# Mutating an antibody Fv against glyoxalase I

The target is glyoxalase I from Gammaproteobacteria: MKTSDPQENAVKKLLSELEVELRRQNLWESAPPSSHQLSSTEPFCVDTLSLPQWLQWIFIPRIKAIMDGGGVLPSNCEIAPYAEQVLPEVPEYTDRVQNLIEKIDTKLS

The starting Fv, with heavy (HC) and light (LC) chains each numbered sequentially: VH: QVQLQQSGSELVRPGASVKLSCKASGYGFTFSTMHWVKQRPGQGLEWIGTITTLFGDTYYDEKFKNKATLTVDTSSSTAFMQLSSLTSEDSAVYFCTRHVLDLRKGVYYIYWGQGTLVTVSA VL: QAVVTQESALTTSPGETVTLTCRSSTGAVGDRIKANWVQEKPDHFFTGLIGDTTNRIPGVPARFSGSLIGHKAALTITGAQTEDESVYFCALYYDGELVFGGGTKLTVL

Computed backbone of the complex, before any changes:
């Protein structure tokens, strides 16, 4: 780890909280999606993955890898608008996942 | 309103490089995927490659892996394609096309740029 | 690598229903191989018609529809009009790759 960047530290904390909440709501899977699902180039893999799957299998690992490699974090992700549309359809939906996503968007803006 | 504005035509010499731009307007740049497509006169369409706008991941057709380099600049909502080591076979019209998710409706829009003519001439 | 095959030319008359087809040499269009349809009008004017095999792009006339017929993607124009005289390209998407067909020249007489 090359830096004690306050942004990266805040993002690491929020990603950990997001994983905990996804696990608590039974939205964290034990087996990965197929390689076809993971290879989607559509925004948020919207054609092959649910938002909780995209967060678990694409977003969280990729952001961690960027920080571990000293890369530049993405900006203007705008995940929260998408989450606002799709998360209410999840049977066990609560505002907690949405609030974490909003905080992550803010830290990455 | 123009959703994709491509840079102007290019007249270049063999062996040179050129960098084409494709500026997106409207909201949701990070909700899109940018594709680049080649059309030679009287020919069909060839996919060159794709770039995702959130993480900048690139996918290239095998024929173009050593010819084209795709990048994005999210601050200006602009995608770029650099073509290197130009030959007469690279003379074509080049298009960007943008696949956009409308978050309110959950539907896709597909936009095409107007094309950029590249002419490689001695 | 995949070859995408379309009819080279079709002729129809105003008011008739015409179907264009598109197939991949490597597999069936369906869950793994998705189709997009694009119209080319004179002076390199391209318009998206159908995405994700069946989804009409907003603003596209209702006479255009996308479907599966067996292992092929199909574009059907129900009640063709003279302005539909164009070249129609199919693009098949699979595992991060996009492959265009040769295009179908539709003549409306």

All structures and binding outcomes here are predictions, with no measurements behind them.

## Trial 1: HC L to N at position 54, G to S at position 106

The pair was predicted to impair binding severely. In CDR-H2, L54 had packed against target W54 and C77, whereas polar N54 only grazed the surface. In CDR-H3, S106 added a hydrogen bond to target Q85, which probably could not offset the lost hydrophobic packing. Both mutations were discarded.

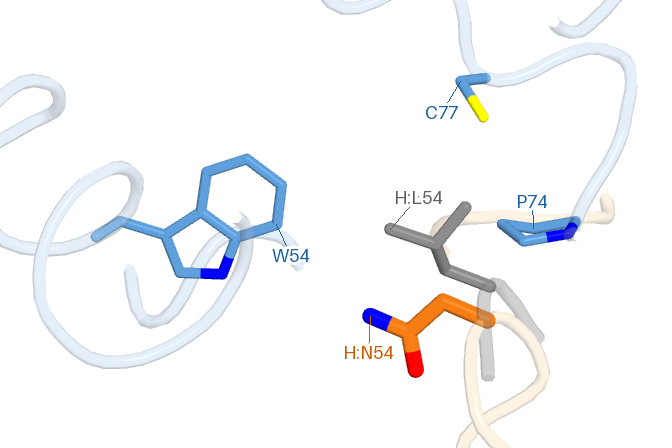
HC L to N at position 54 (old side chain gray, new orange), with target W54, P74 and C77 (blue). The close-ups each come from a single predicted structure, whose polar contacts are dashed; the description keeps to bonds found in a majority of the models.

## Trial 2: HC F to R at position 55, Y to F at position 59

The modelled interaction got much weaker, and the start remained the working design. In CDR-H2, F55 had nestled among target F59, R62, I63, I66 and P74, and Y59 against target T41. No reliable pose emerged, but arginine plausibly suits this largely hydrophobic, already positive site poorly.

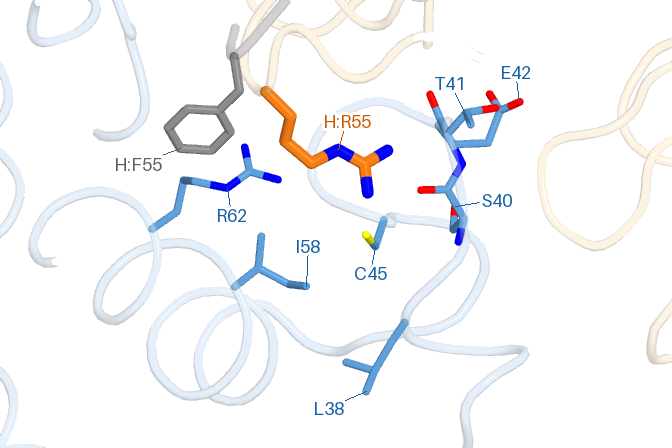
HC F to R at position 55, overlaid on the earlier pose, near target I58 and R62.

## Trial 3: HC T to L at position 33, G to R at position 106

These mutations were predicted to be beneficial and entered the working design. In CDR-H1, L33 packed on target T41, which threonine had merely brushed. Where glycine had made no steady contact, long, positive R106 reached the target's Q85 backbone, packed on V86 and formed a salt bridge with E89. Either mutation could have contributed.

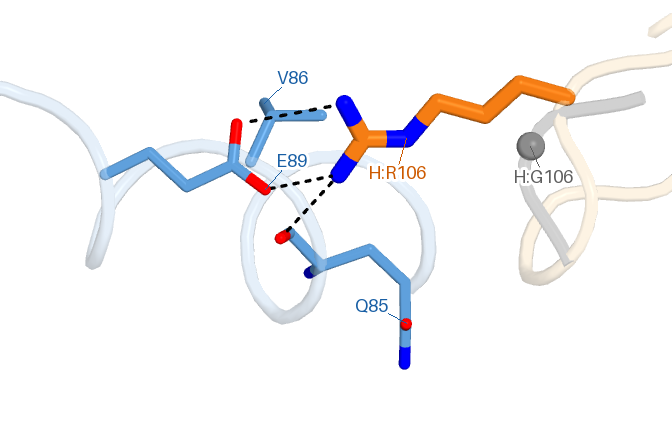
HC G to R at position 106, with target Q85, V86 and E89.

## Trial 4: HC Y to T at position 108

This CDR-H3 mutation was predicted to strengthen binding and was kept. Tyrosine had hardly touched target E42, while threonine hydrogen-bonded to it and packed on P43, suggesting that closer engagement helped. HC Y27 and T30 also gained hydrogen bonds to the target backbone.

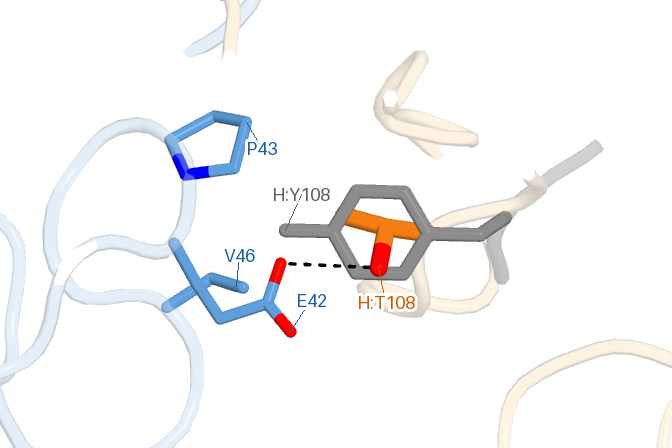
HC Y to T at position 108, with target E42, P43 and V46.

## Trial 5: HC F to P at position 55, Y to E at position 59

The pair was predicted to be deleterious and was dropped. P55 retained contact with target R62 but lacked the ring's reach to F59 and I66. E59 lost tyrosine's packing on target T41, and the salt bridge between HC D57 and target R62 disappeared.

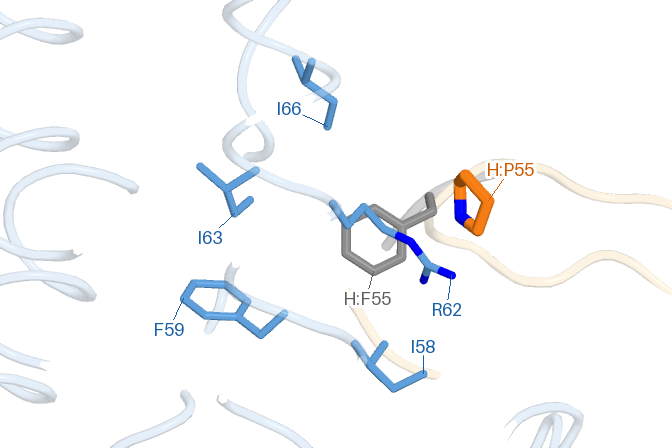
HC F to P at position 55, with target F59, R62 and I66.

## Trial 6: HC L to P at position 101, R to N at position 104

The modelled interaction got weaker, so neither CDR-H3 mutation was retained. L101 had lain against target P43, F44, V46 and Y82, but proline reached only P43. Position 104 skimmed target Q85 before and after, making lost hydrophobic coverage at 101 the likelier cause.

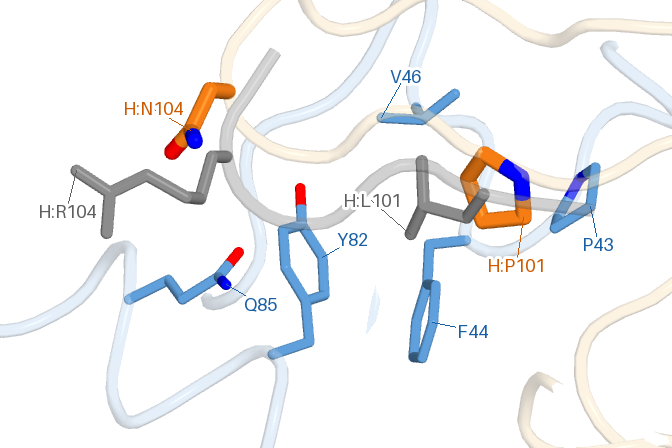
HC L to P at position 101 and R to N at position 104, with target P43, F44, V46, Y82 and Q85.

## Trial 7: HC T to I at position 30, H to E at position 99

These mutations were predicted to weaken binding and were set aside. In CDR-H1, isoleucine lacked the hydroxyl of T30, and hydrogen bonds to the target's S75 and N76 backbone vanished. In CDR-H3, E99 replaced a hydrogen bond to target E42 with a nearby negative charge, probably a repulsive one.

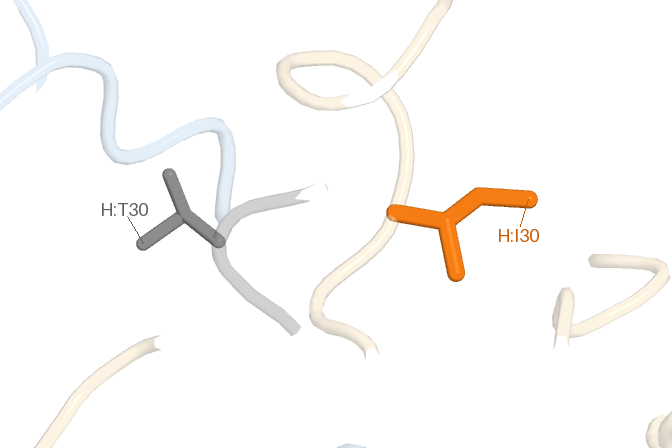
HC T to I at position 30, with the old binder overlaid on the new pose and no target residue close enough to draw.

## Trial 8: HC H to R at position 99, T to F at position 108

This pair was predicted to improve binding and joined the working design. R99 turned histidine's hydrogen bond with target E42 into a salt bridge. F108 gave up threonine's hydrogen bond but spread across target E42, P43 and V46, and LC Y93 now hydrogen-bonded to E42. Charge pairing and broader packing may both have helped.

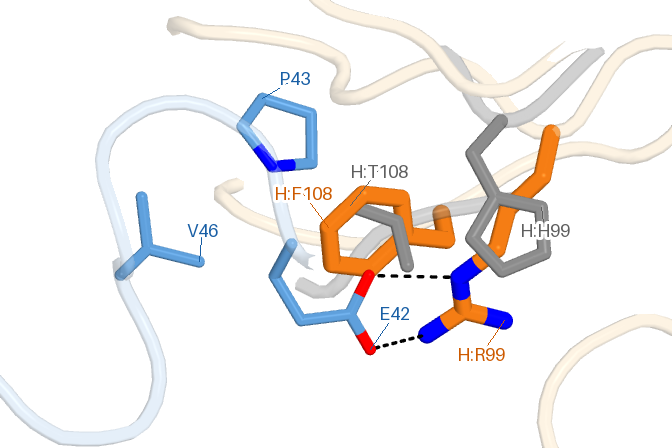
HC H to R at position 99 and T to F at position 108, with target E42, P43 and V46.

## Trial 9: HC L to W at position 103

The mutation was predicted to be neutral and was not adopted. This CDR-H3 residue kept its packing on target P81 while trading Y82 for Q85, so the larger ring apparently moved the contact without improving it.

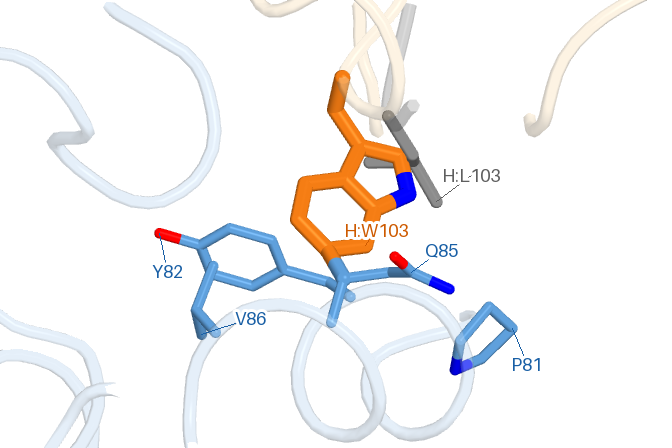
HC L to W at position 103, with target P81, Y82 and Q85.

## Trial 10: HC G to P at position 28, LC D to N at position 95

Predicted binding was essentially unchanged, and the working design stood. P28 in CDR-H1 packed on target E78 and N95 in CDR-L3 hydrogen-bonded to target T41, both previously glancing contacts. However, HC T30 lost its bond to the target's N76 backbone, perhaps cancelling any gain.

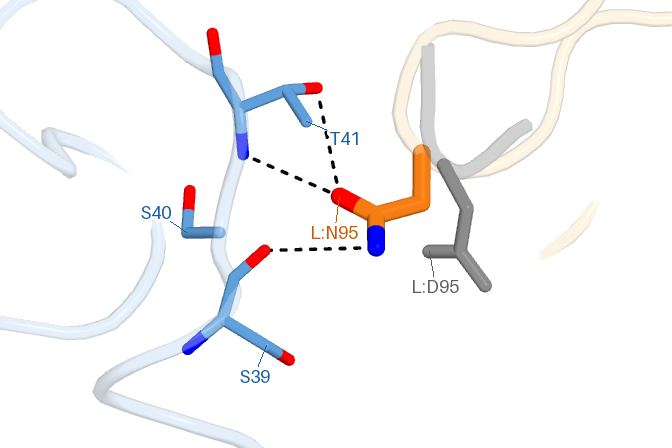
LC D to N at position 95, with target S39, S40 and T41.

## Trial 11: HC F to N at position 31, L to E at position 54

The pair was predicted to impair binding and was rejected. In CDR-H1, N31 lost phenylalanine's packing on target F44 and E78. E54 still met target W54 but no longer P74 or C77. As in trial 1, a polar replacement seemed ill suited to leucine's hydrophobic patch.

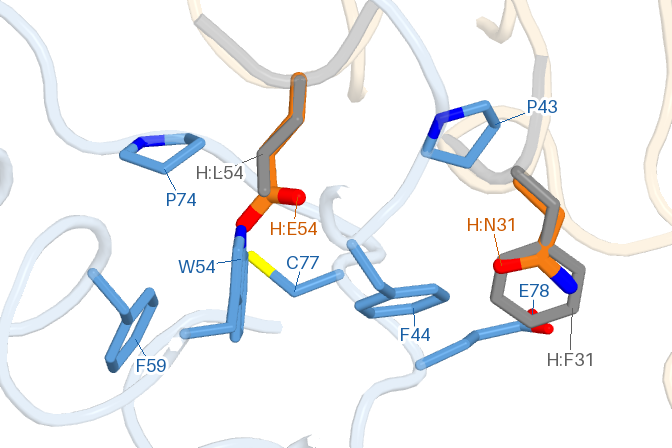
HC F to N at position 31 and L to E at position 54, with target F44, W54, P74, C77 and E78.

## Trial 12: HC F to S at position 31, L to P at position 33

The modelled interaction got far weaker, and both were discarded. Small S31 lost the packing on target F44 and E78. P33 packed on target P43, where leucine had by now only skirted T41 and E42, but LC G96 lost its backbone hydrogen bond to T41. Proline may have distorted CDR-H1.

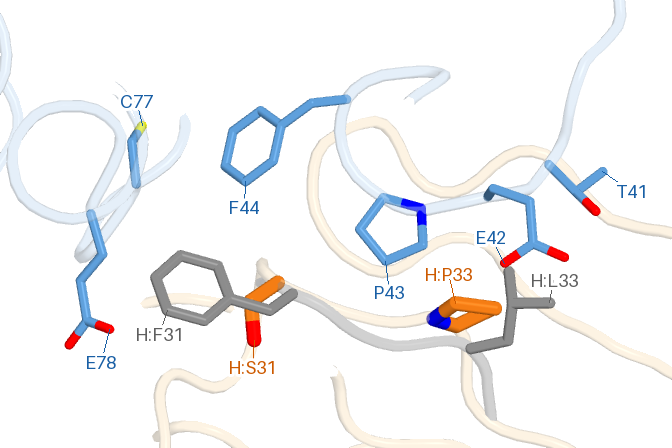
HC F to S at position 31 and L to P at position 33, with target T41, P43, F44 and E78.

## Trial 13: HC S to R at position 32, L to A at position 101

These mutations were predicted to be strongly deleterious and were not kept. In the working design, S32 in CDR-H1 only brushed target P43, and L101 only V46 and Y82. The variant had no trustworthy pose, so contacts could not explain the drop.

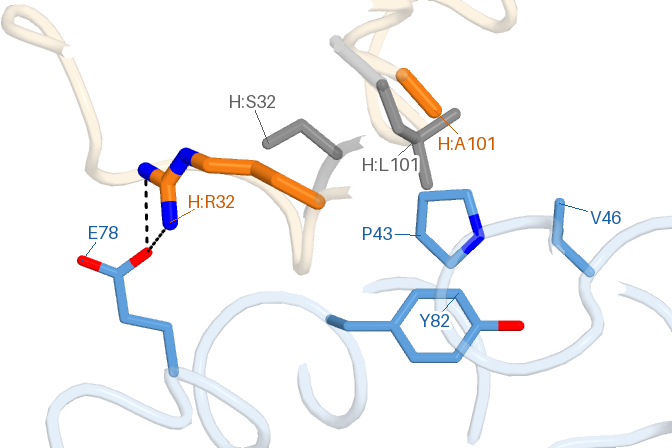
HC S to R at position 32 and L to A at position 101, with target P43, V46, E78 and Y82.

## Trial 14: HC G to P at position 28, F to L at position 108

The pair was predicted to weaken binding and was dropped. P28 again packed on target E78, while L108 kept P43 but lost the ring's contacts with E42 and V46. Because P28 had been tolerated in trial 10, leucine was the likelier culprit.

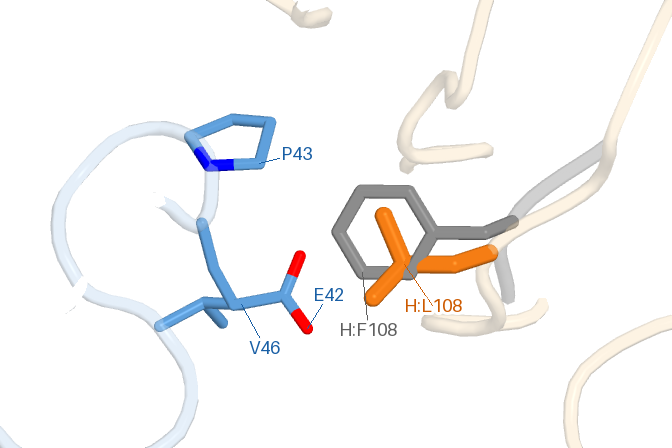
HC F to L at position 108, with target E42, P43 and V46.

## Trial 15: HC S to R at position 32

Alone, this mutation was predicted to impair binding greatly and was rejected. Arginine only grazed target E78, while HC T30, T74 and L103 lost contacts with target C77, S75 and P81, respectively. Its bulk may have displaced nearby loops, and it could suffice to explain trial 13.

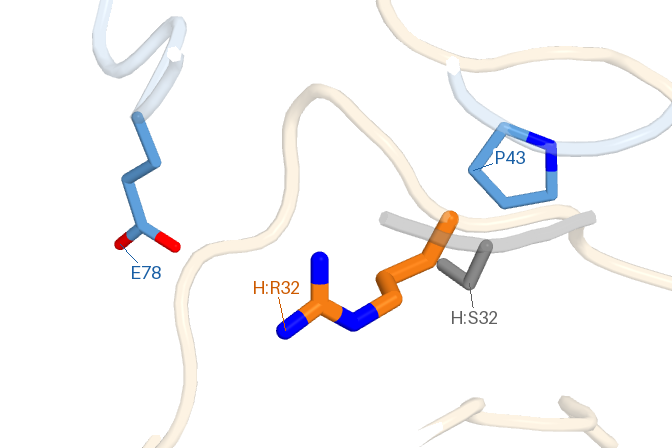
HC S to R at position 32, with target P43 and E78.

## Trial 16: LC G to D at position 96

The modelled interaction got weaker, so glycine stayed in CDR-L3. Its backbone hydrogen bond to target T41 disappeared with aspartate, as did the bond from LC Y93 to target E42. This loop may need glycine's flexibility or tolerate acid poorly.

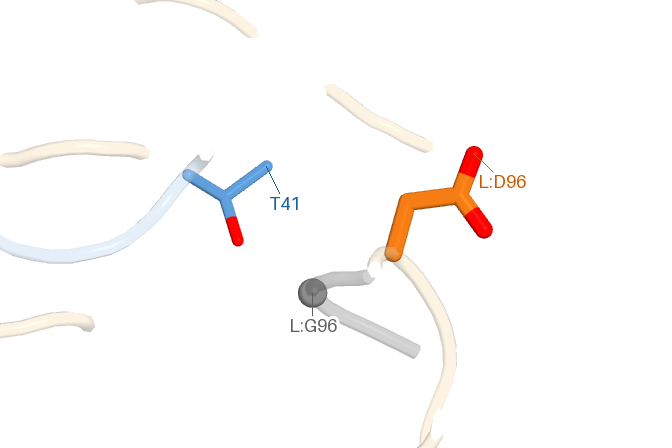
LC G to D at position 96, with target T41.

## Trial 17: HC F to S at position 31

This mutation was predicted to be neutral and was not carried forward. Serine gave up the ring's packing on target F44 and E78, which thus appeared dispensable. That pointed to P33, alone or in combination, in trial 12, and less directly to E54 in trial 11.

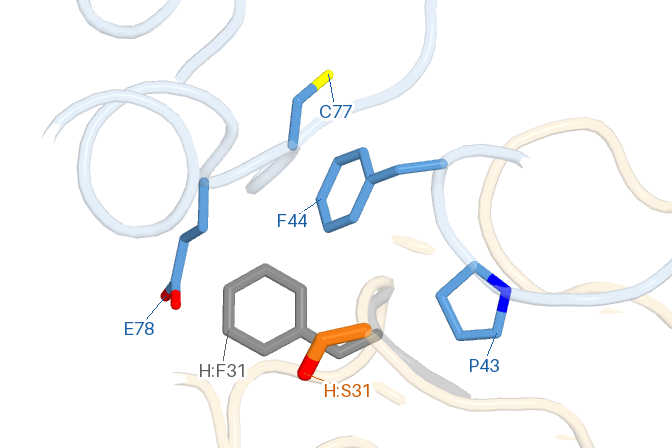
HC F to S at position 31, with target P43, F44 and E78.

## Trial 18: HC R to S at position 99, R to Q at position 106

The pair was predicted to be deleterious, and both arginines stayed. S99 lost the salt bridge to target E42, while Q106 lost both the bridge to E89 and the bond to the Q85 backbone. Positive charge probably mattered, though the two positions were not separated.

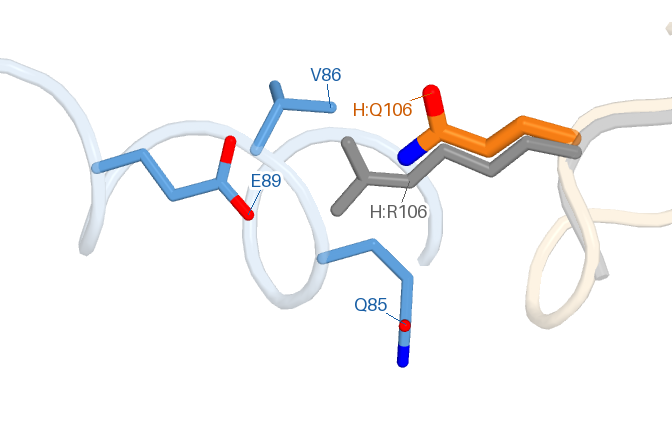
HC R to Q at position 106, with target Q85, V86 and E89.

## The final design

The best design came from trial 8 and was predicted to bind far better than the start, with a confidently modelled interface. Its HC carried T to L at position 33, H to R at position 99, G to R at position 106 and Y to F at position 108.

Its sequence: VH: QVQLQQSGSELVRPGASVKLSCKASGYGFTFSLMHWVKQRPGQGLEWIGTITTLFGDTYYDEKFKNKATLTVDTSSSTAFMQLSSLTSEDSAVYFCTRRVLDLRKRVFYIYWGQGTLVTVSA VL: QAVVTQESALTTSPGETVTLTCRSSTGAVGDRIKANWVQEKPDHFFTGLIGDTTNRIPGVPARFSGSLIGHKAALTITGAQTEDESVYFCALYYDGELVFGGGTKLTVL

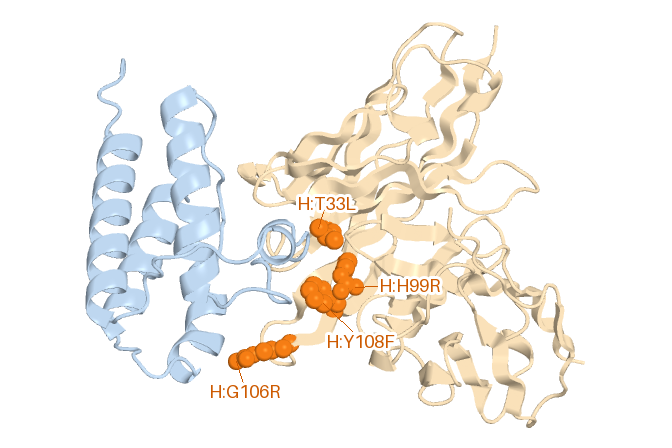
The final complex, with the target pale blue, the binder pale orange and mutated side chains as orange spheres.

## What the target wants

The predictions favor arginines at HC 99 and 106, facing target E42 and E89. They also favor hydrophobic HC side chains: L54 against target W54, P74 and C77, F55 against F59, R62, I63 and I66, and F108 across E42, P43 and V46. The HC T30 hydroxyl, HC D57 opposite target R62, and LC Y93 and G96 beside target E42 and T41 supplied polar contacts. HC 31 tolerated serine, and HC 103 tryptophan.

The clearest things to avoid are arginine at HC 32 and aspartate at LC 96, each predicted to impair binding alone. Paired mutations argue more tentatively against polar residues at HC 54, losing the ring at HC 55, acid at HC 99 and proline at HC 33 or 101.